# Antibody substitutions against a lipoic acid-binding regulatory protein

The target is a lipoic acid-binding regulatory protein from Electrothrix, possibly one domain of it, and its residues carry no prefix: MNEKISPKSLKGCKPEIHYPCVWQYKIIGMKRQTVQAALSEKLGDAPYSLSESRTSKQGKYISLNLELTVHNEEQRLYLYSALTADPSIKLVL

The starting antibody Fv has heavy (H:) and light (L:) chains, each numbered sequentially: VH: EVQLVESGGDLVKPGGSLKLSCAASGFTFSSYHMSWVRQTPDKRLEWVATIRNIRGRTYYPDSVKGRFTISRDNAKNTLYLQMSSLKSEDSAMYYCARRKSGLNPELAYWGQGTLVTVSA VL: DIVMTQSPSSLTVTAGEKVTMSCTSSQSLLLPHTTLSALTWYQQKPGQPPKVLIYWHSTRHSGVPDRFTGSGSGTDFTLTISSVQAEDLAVYYCQNSGDKPMTFGGGTKLELK

In silico complex, binder last:
């Protein structure tokens, strides 16, 4: 069951996410090859897609969209934390 | 079915060398980091070495750094631990271990272990 | 290195009793920007390798009975067995499973009277 995420929010409550689902991370880094190597190391044989969206105004940074299936909240949060800690990754949105 | 089978444990004298092997099956070996974890006679568990799946980077605690070398042969689905300058405190059951997935750091798969005894 | 300390070192109980054991870490295991603590509990029965019981401090591994509960956060963690069964005879280890070098607690041995 790979449905697009549609948050159902209440006042001050977190949206309910139904797993498994396809999740998207926006990754800001300096070089695609370096980010792609870091992703391959972290994800192993887990399938994912990686596409470019834009380069910064000064050409210093690139924006990459990472999409993959996460099977529970722990995987989603763990990957977010692991990506933000990687020195080849400037920012994760 | 993931299977990990260690071999090569033996009785050795201090200062000696030994090479352990771990035969892996039931998964794409080259896609996973692999680790060695040992259990000493007092039942303590100690991490010994990890090798990454990409570019083969290796990591060790200070207690074995410079004496132990982890390696892998992806064509043979085999993990190795080369041990040298062995000390009595290296006596342990040595386990080959793999985490559940790239998204799950817990060590979900362990072999049966191979026993290393270092004594005069 | 993060030091993991478990207590007590052993417990002797009667089948059906509730058991609680603790694990503390010398540094916080909280994953940044999350409520998850990178703490794994293992069960090791005699003659067997360790098996994952609980990961992310409170998530039961597949097939683990619901009598096993992990709780805690940051530096202080508890494993609870609500009604001990004979097959629960084992040593229980906690592990720092975060981004620092992995380290294990000294274990808590569970015995039945």
């Amino acid at each position: 069951m790979n449905e697009k995420i549609s948050p159902k929010s209440l006042k001050g409550c977190k949206p309910e996410i139904h797993y498994p689902c396809v999740w998207q991370y926006k990754i800001i880094g300096m070089k695609r090859q370096t980010v792609q190597a870091a992703l391959s190391e972290k994800l192993g044989d887990a399938p994912y897609s990686l596409s470019e969206s834009r380069t910064s105004k000064q050409g210093k940074y690139i924006s990459l969209n990472l999409e993959l299936t996460v099977h529970n909240e722990e995987q989603r949060l763990y990957l977010y934390s692991a990506l933000t800690a990687d020195p080849s990754i400037k920012l994760v949105l | 079915e993931v299977q990990l089978v260690e071999s090569g444990g033996d009785l050795v004298k201090p200062g000696g060398s030994l090479k352990l092997s771990c035969a892996a099956s039931g998964f794409t070996f080259s896609s996973y980091h692999m680790s060695w974890v040992r259990q000493t006679p007092d039942k303590r568990l100690e991490w010994v070495a990890t090798i990454r799946n990409i570019r083969g980077r290796t990591y060790y605690p200070d207690s074995v750094k410079g004496r132990f070398t982890i390696s892998r042969d992806n064509a043979k689905n085999t993990l190795y631990l080369q041990m040298s300058s062995l000390k009595s405190e290296d006596s342990a059951m040595y386990y080959c271990a793999r985490r559940k997935s790239g998204l799950n750091p817990e060590l979900a798969y362990w072999g049966q272990g191979t026993l290393v005894t270092v004594s005069a | 290195d993060i030091v993991m300390t478990q207590s007590p070192s052993s417990l002797t109980v009667t089948a059906g009793e509730k058991v609680t054991m603790s694990c503390t870490s010398s540094q916080s295991l909280l994953l940044p920007h999350t409520t998850l603590s990178a703490l794994t509990w293992y069960q090791q029965k005699p003659g067997q390798p360790p098996k994952v019981l609980i990961y992310w401090h409170s998530t039961r591994h597949s097939g683990v009975p619901d009598r096993f509960t992990g709780s805690g956060s940051g530096t202080d963690f508890t494993l609870t067995i609500s009604s001990v069964q004979a097959e629960d005879l084992a040593v229980y280890y906690c592990q720092n499973s975060g981004d620092k070098p992995m380290t294990f607690g000294g274990g808590t041995k569970l015995e039945l009277k």

All structures here are predicted, and the binding outcomes are computed from them rather than measured.

## Step 1: H:R57K + H:N104F + L:L31N + L:T34W

What do these four substitutions do to binding? They greatly weaken it in the prediction, so the starting design remains the incumbent, the best so far.

Originally, H:N104 in CDR-H3 hydrogen-bonds to Q75, while H:R57 in CDR-H2 has no steady contact. In CDR-L1, L:L31 rests against Y78 and S81, and L:T34 against L77. The variant cannot be placed reliably on the target. Lost hydrogen bonding, lost hydrophobic contact or tryptophan's bulk could each be responsible.

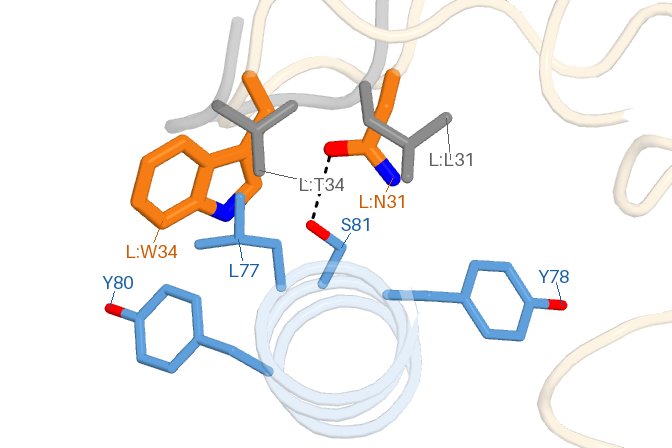
L:T34W and L:L31N near L77, Y78, Y80 and S81, with old side chains gray, new ones orange and target residues blue. Each close-up shows one of several predicted models, with close polar atoms joined by dashes; the description keeps to bonds found in a majority of the models.

## Step 2: H:R52Y + L:P32R + L:S37N + L:T59K

Should this set be considered a gain-of-binding variant? Yes, it gains predicted binding and becomes the incumbent.

In CDR-L2, L:K59 replaces threonine's hydrogen bond to E74 with packing and a salt bridge. In CDR-H2, H:Y52 still lies against E41 but gives up arginine's salt bridge. L:R32 only grazes S81, as proline did, and L:37 stays out of steady contact. Y78 also gains a hydrogen bond from H:R99 and contact with L:L36. This step alone cannot assign the credit.

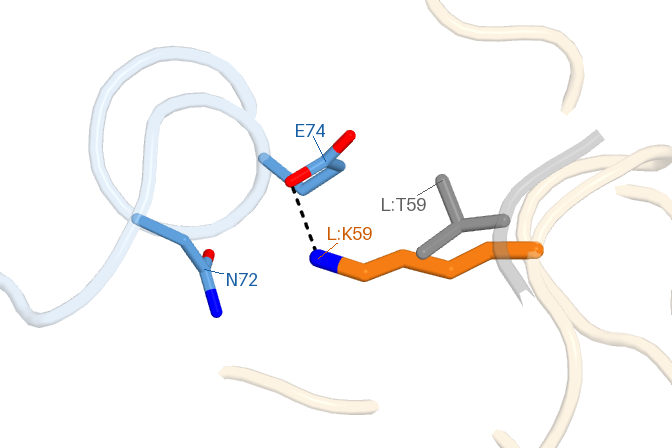
L:T59K beside target N72 and E74.

## Step 3: H:P105K

Is binding gained or reduced with H:P105K? Predicted binding is sharply reduced, and proline stays.

H:P105 in CDR-H3 sits against Y78, whereas the lysine variant has no dependable pose. Proline offers the aromatic ring a compact nonpolar surface and restrains the loop. A flexible, charged side chain probably serves neither role.

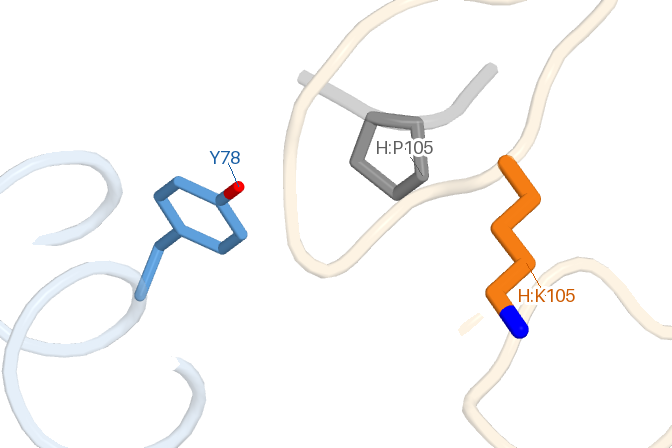
H:P105K beside target Y78.

## Step 4: L:L36Y

I'm tempted to drop L:L36Y from the panel. Would that mean missing a better binder? No, drop it; predicted binding declines steeply.

L:L36 in CDR-L1 nestles against E74, L77 and Y78 on a target helix. With tyrosine, the model finds no convincing placement. The larger, rigid ring may not fit the space leucine fills.

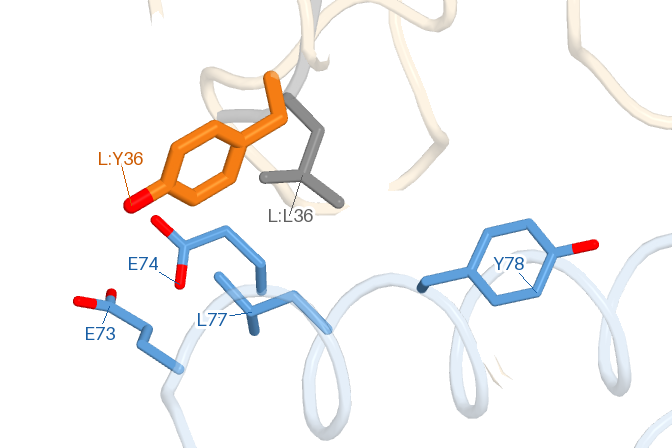
L:L36Y near target E73, E74, L77 and Y78.

## Step 5: H:Y52N

What does H:Y52N do to binding? Nothing notable; predicted binding holds steady, and the incumbent stands.

Tyrosine lies against E41, while the shorter asparagine hardly reaches it. The ring's contact therefore seems to contribute little.

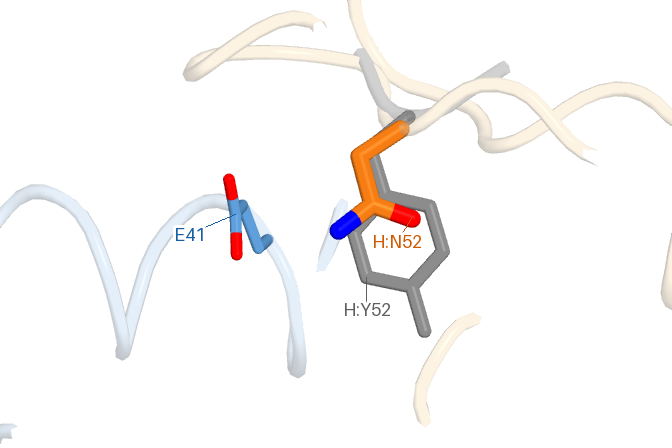
H:Y52N beside target E41.

## Step 6: H:L103V

Should H:L103V be considered a gain-of-binding variant? No, it loses predicted binding, so leucine is retained.

From CDR-H3, H:L103 reaches L43, Q75 and L79. Valine, one carbon shorter, keeps only Q75. Both are hydrophobic, so the likely issue is reach: valine falls short of the two target leucines.

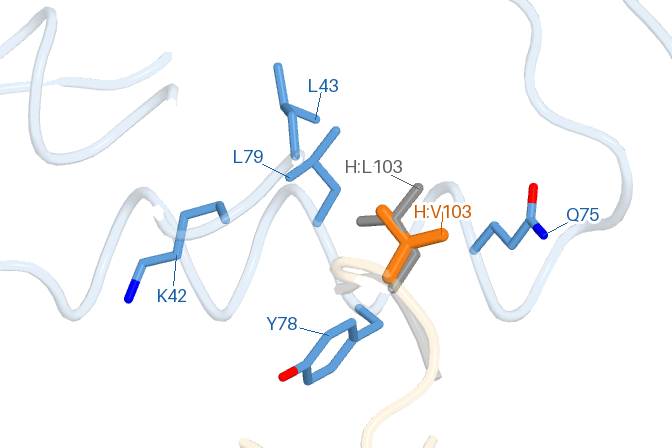
H:L103V among target K42, L43, Q75, Y78 and L79.

## Step 7: H:S31K + H:Y52K + H:I54D + H:P105W

Is binding gained or reduced with this combination? Reduced, according to the prediction, and none of it is kept.

In the incumbent, H:S31 in CDR-H1 meets G44 and D45, H:Y52 meets E41, H:I54 covers A37, S40 and E41, and H:P105 touches Y78. The variant's pose is too uncertain to give contacts. Aspartate near E41 could be repelled, and tryptophan could crowd Y78, but neither effect is isolated.

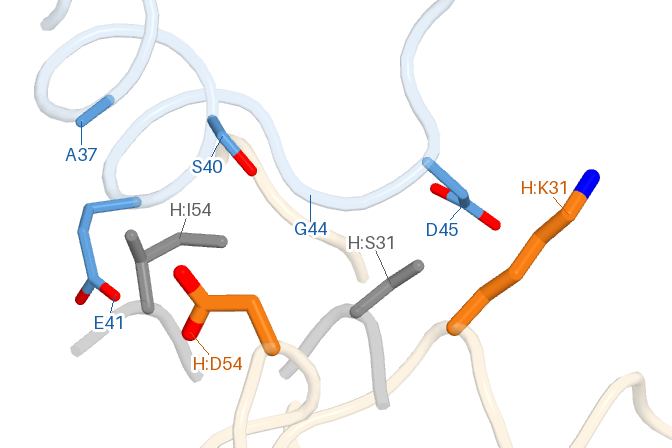
H:S31K and H:I54D near target A37, S40, E41, G44 and D45.

## Step 8: H:Y52T

Would dropping H:Y52T mean missing a better binder? No, it is predicted to bind about the same, and tyrosine remains.

Threonine trades the ring's packing for a hydrogen bond to E41. With asparagine also neutral, this position appears to accept quite different uncharged side chains.

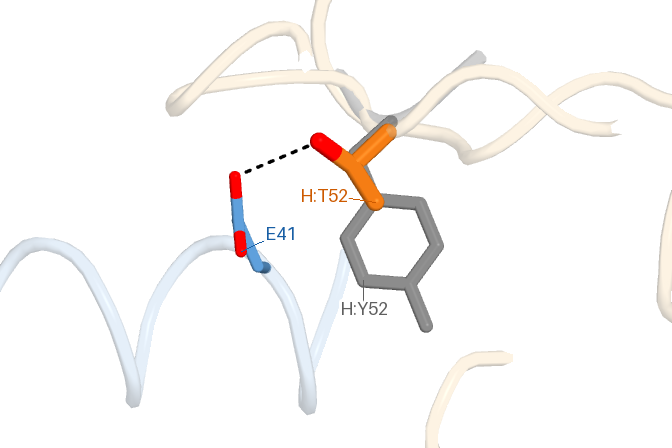
H:Y52T beside target E41.

## Step 9: H:Y52R + H:I54V + H:L103M + L:W56R

What does this group do to binding? It severely weakens predicted binding and is discarded.

The incumbent's contacts here are H:Y52 with E41, H:I54 with A37, S40 and E41, H:L103 with L43, Q75 and L79, and L:W56 in CDR-L2 with E74 and Y78. No trustworthy pose emerges afterward. Losing tryptophan's broad face beside Y78 is a plausible cause, though the other three changes may contribute.

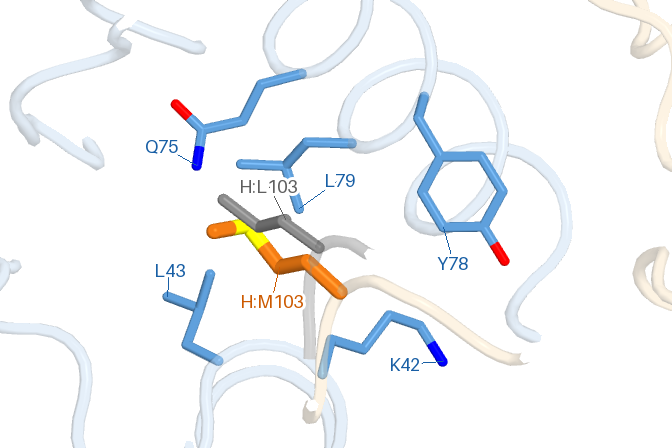
H:L103M among target K42, L43, Q75, Y78 and L79.

## Step 10: H:Y52K + H:R55K + H:N104P + L:L31I

Should these substitutions count as a gain of binding? No, the predicted loss is large, and the incumbent is unchanged.

Beforehand, H:Y52 touches E41, H:R55 brushes A37, H:N104 hydrogen-bonds to Q75, and L:L31 leans on Y78. The variant's placement is unresolved. Proline cannot supply asparagine's side-chain hydrogen bond and may distort CDR-H3, but four simultaneous changes leave the cause open.

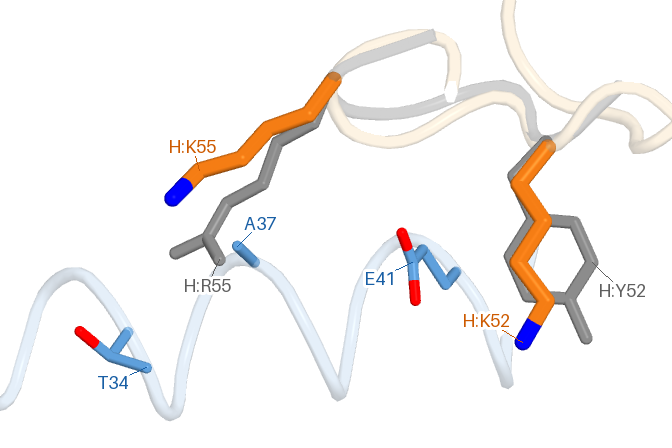
H:R55K and H:Y52K near target T34, A37 and E41, with the variant laid onto the earlier design's pose.

## Step 11: H:N104E

Is binding gained or reduced with H:N104E? Gained, in the prediction, making this the incumbent.

Both asparagine and glutamate hydrogen-bond to Q75. A carboxylate can be a stronger acceptor for glutamine's amide, but the unchanged contact does not itself explain the improvement.

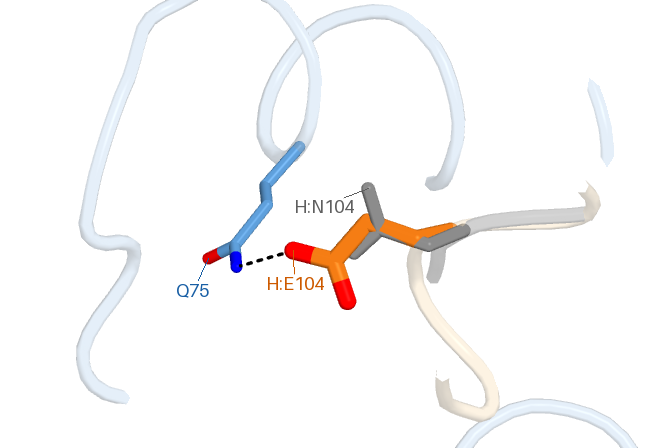
H:N104E beside target Q75.

## Step 12: L:P101S

I'm tempted to drop L:P101S. Would that mean missing a better binder? Yes, keep it; it is predicted to bind better and becomes the incumbent.

Neither residue at this CDR-L3 position makes steady target contact. Elsewhere, H:R55 now rests against A38. The effect is presumably indirect, perhaps a small shift in how the loops settle.

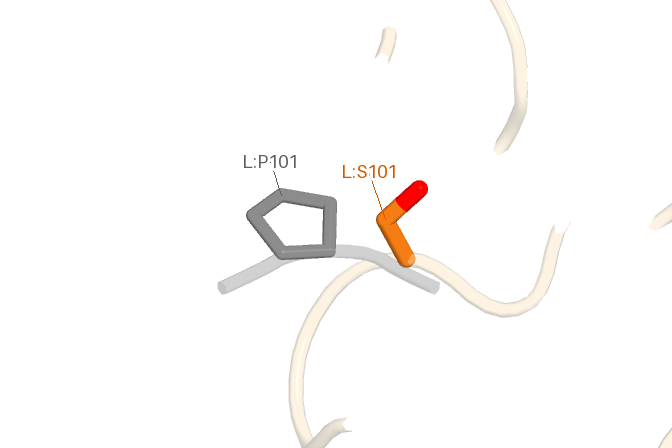
L:P101S, with no target residue close enough to be drawn.

## Step 13: L:K59T

What does L:K59T do to binding? It weakens predicted binding, so lysine stays.

The salt bridge and packing with E74 revert to a hydrogen bond, and H:I54 loses contact with S40. This reversal isolates one substitution from step 2 and suggests that a long, positive side chain suits E74 better than a short hydroxyl-bearing one.

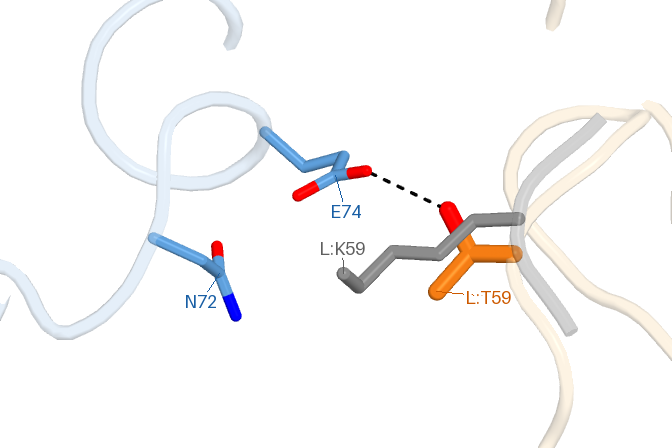
L:K59T beside target N72 and E74.

## Step 14: L:H33D

Should L:H33D be considered a gain-of-binding variant? No, it loses binding in the model and is set aside.

L:H33 in CDR-L1 lies against Y80, whereas aspartate holds no steady contact. A short, charged side chain is probably a poor replacement for histidine's ring beside an aromatic residue.

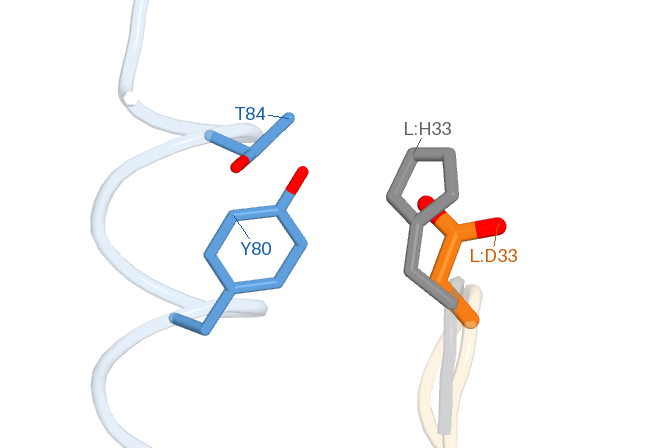
L:H33D near target Y80 and T84.

## Step 15: L:L36T

Is binding gained or reduced with L:L36T? Predicted binding is reduced, and leucine keeps its place.

Threonine retains E74 but loses L77 and Y78, and the salt bridge between L:K59 and E74 disappears too. Since the larger tyrosine also fares worse, the site seems to favor a nonpolar side chain of about leucine's size.

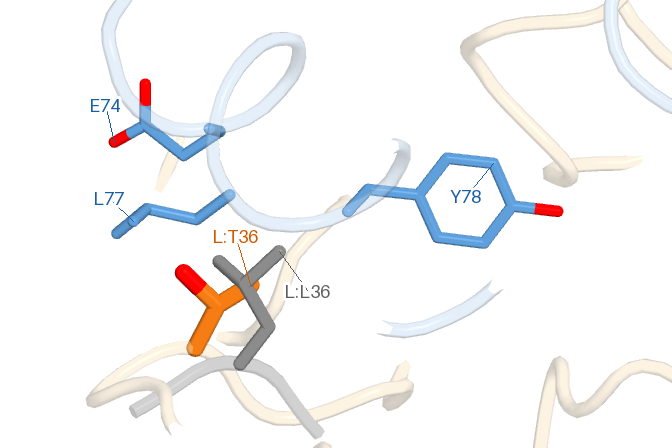
L:L36T near target E74, L77 and Y78.

## Step 16: L:H33Y

Would leaving out L:H33Y mean missing a better binder? No, leave it out; predicted binding declines.

Tyrosine preserves histidine's contact with Y80 and adds T84, so the contacts do not explain the loss. Taken with the aspartate result, it suggests that histidine's particular size or polarity matters, beyond simply having a ring.

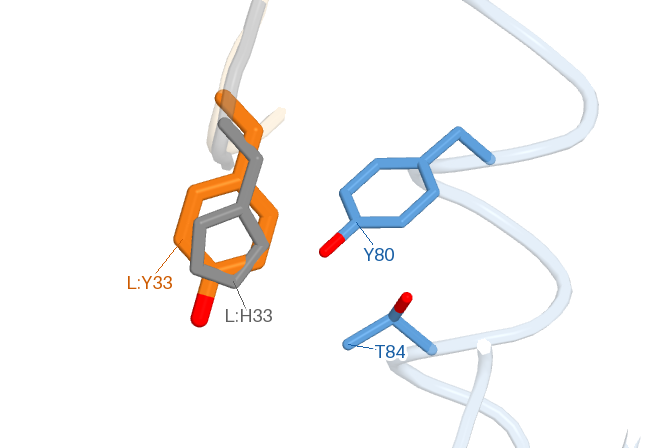
L:H33Y near target Y80 and T84.

## Step 17: H:G102P

What does H:G102P do to binding? It strengthens predicted binding and is carried forward.

Glycine in CDR-H3 only skims K42 and Y78, while proline settles against L43. Added nonpolar contact and a stiffer loop next to H:L103 may outweigh the loss of a backbone hydrogen bond between L:R32 and S81.

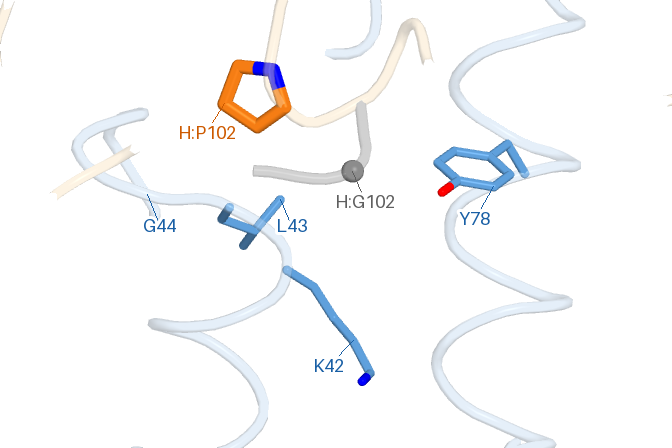
H:G102P near target K42, L43, G44 and Y78.

## The resulting design

The best design overall carries H:R52Y + H:G102P + H:N104E + L:P32R + L:S37N + L:T59K + L:P101S. It has a confidently modelled interface and is predicted to bind far better than the start.

Its sequence is: VH: EVQLVESGGDLVKPGGSLKLSCAASGFTFSSYHMSWVRQTPDKRLEWVATIYNIRGRTYYPDSVKGRFTISRDNAKNTLYLQMSSLKSEDSAMYYCARRKSPLEPELAYWGQGTLVTVSA VL: DIVMTQSPSSLTVTAGEKVTMSCTSSQSLLLRHTTLNALTWYQQKPGQPPKVLIYWHSKRHSGVPDRFTGSGSGTDFTLTISSVQAEDLAVYYCQNSGDKSMTFGGGTKLELK

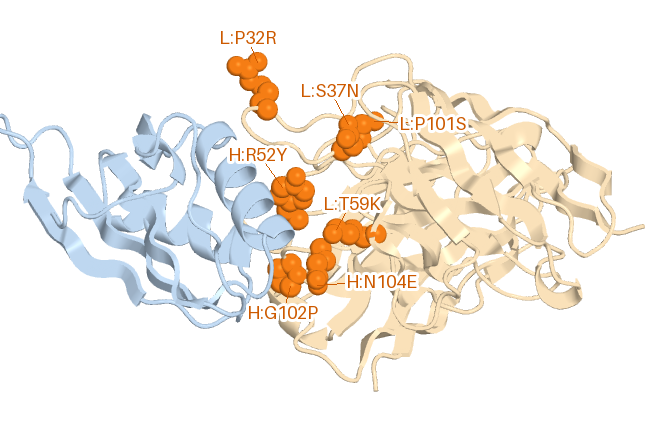
The whole final complex, with the target pale blue, the binder pale orange and side chains that differ from the start as orange spheres.

## What this target wants from a binder

The predictions favor closely fitted nonpolar contact along the target helix bearing E74 through S81. Y78 is the hub, surrounded by H:L103, H:P105, L:L31, L:L36 and L:W56, with hydrogen bonds from H:R99 and L:D99. Single substitutions support leucine at H:103 for reaching L43 and L79, leucine at L:36 for L77 and Y78, proline at H:102 and H:105, and histidine at L:33 beside Y80.

Among polar choices, the models favor lysine at L:59 opposite E74. They also prefer glutamate at H:104, although its hydrogen bond to Q75 is not among the final model's contacts, and serine at L:101, away from the target.

On the other contacted helix, H:I54 covers A37, S40 and E41, while H:R55 and H:R57 form salt bridges to E41 despite lying near the positive K42. H:S31 meets the adjoining G44 and D45. These positions change only in groups, so their individual needs are less certain. H:52 accepts tyrosine, asparagine or threonine about equally.

The predictions argue against shortening H:L103, putting tyrosine or threonine at L:36, placing lysine at H:105, replacing L:H33 with aspartate or tyrosine, and giving up the positive charge that faces E74.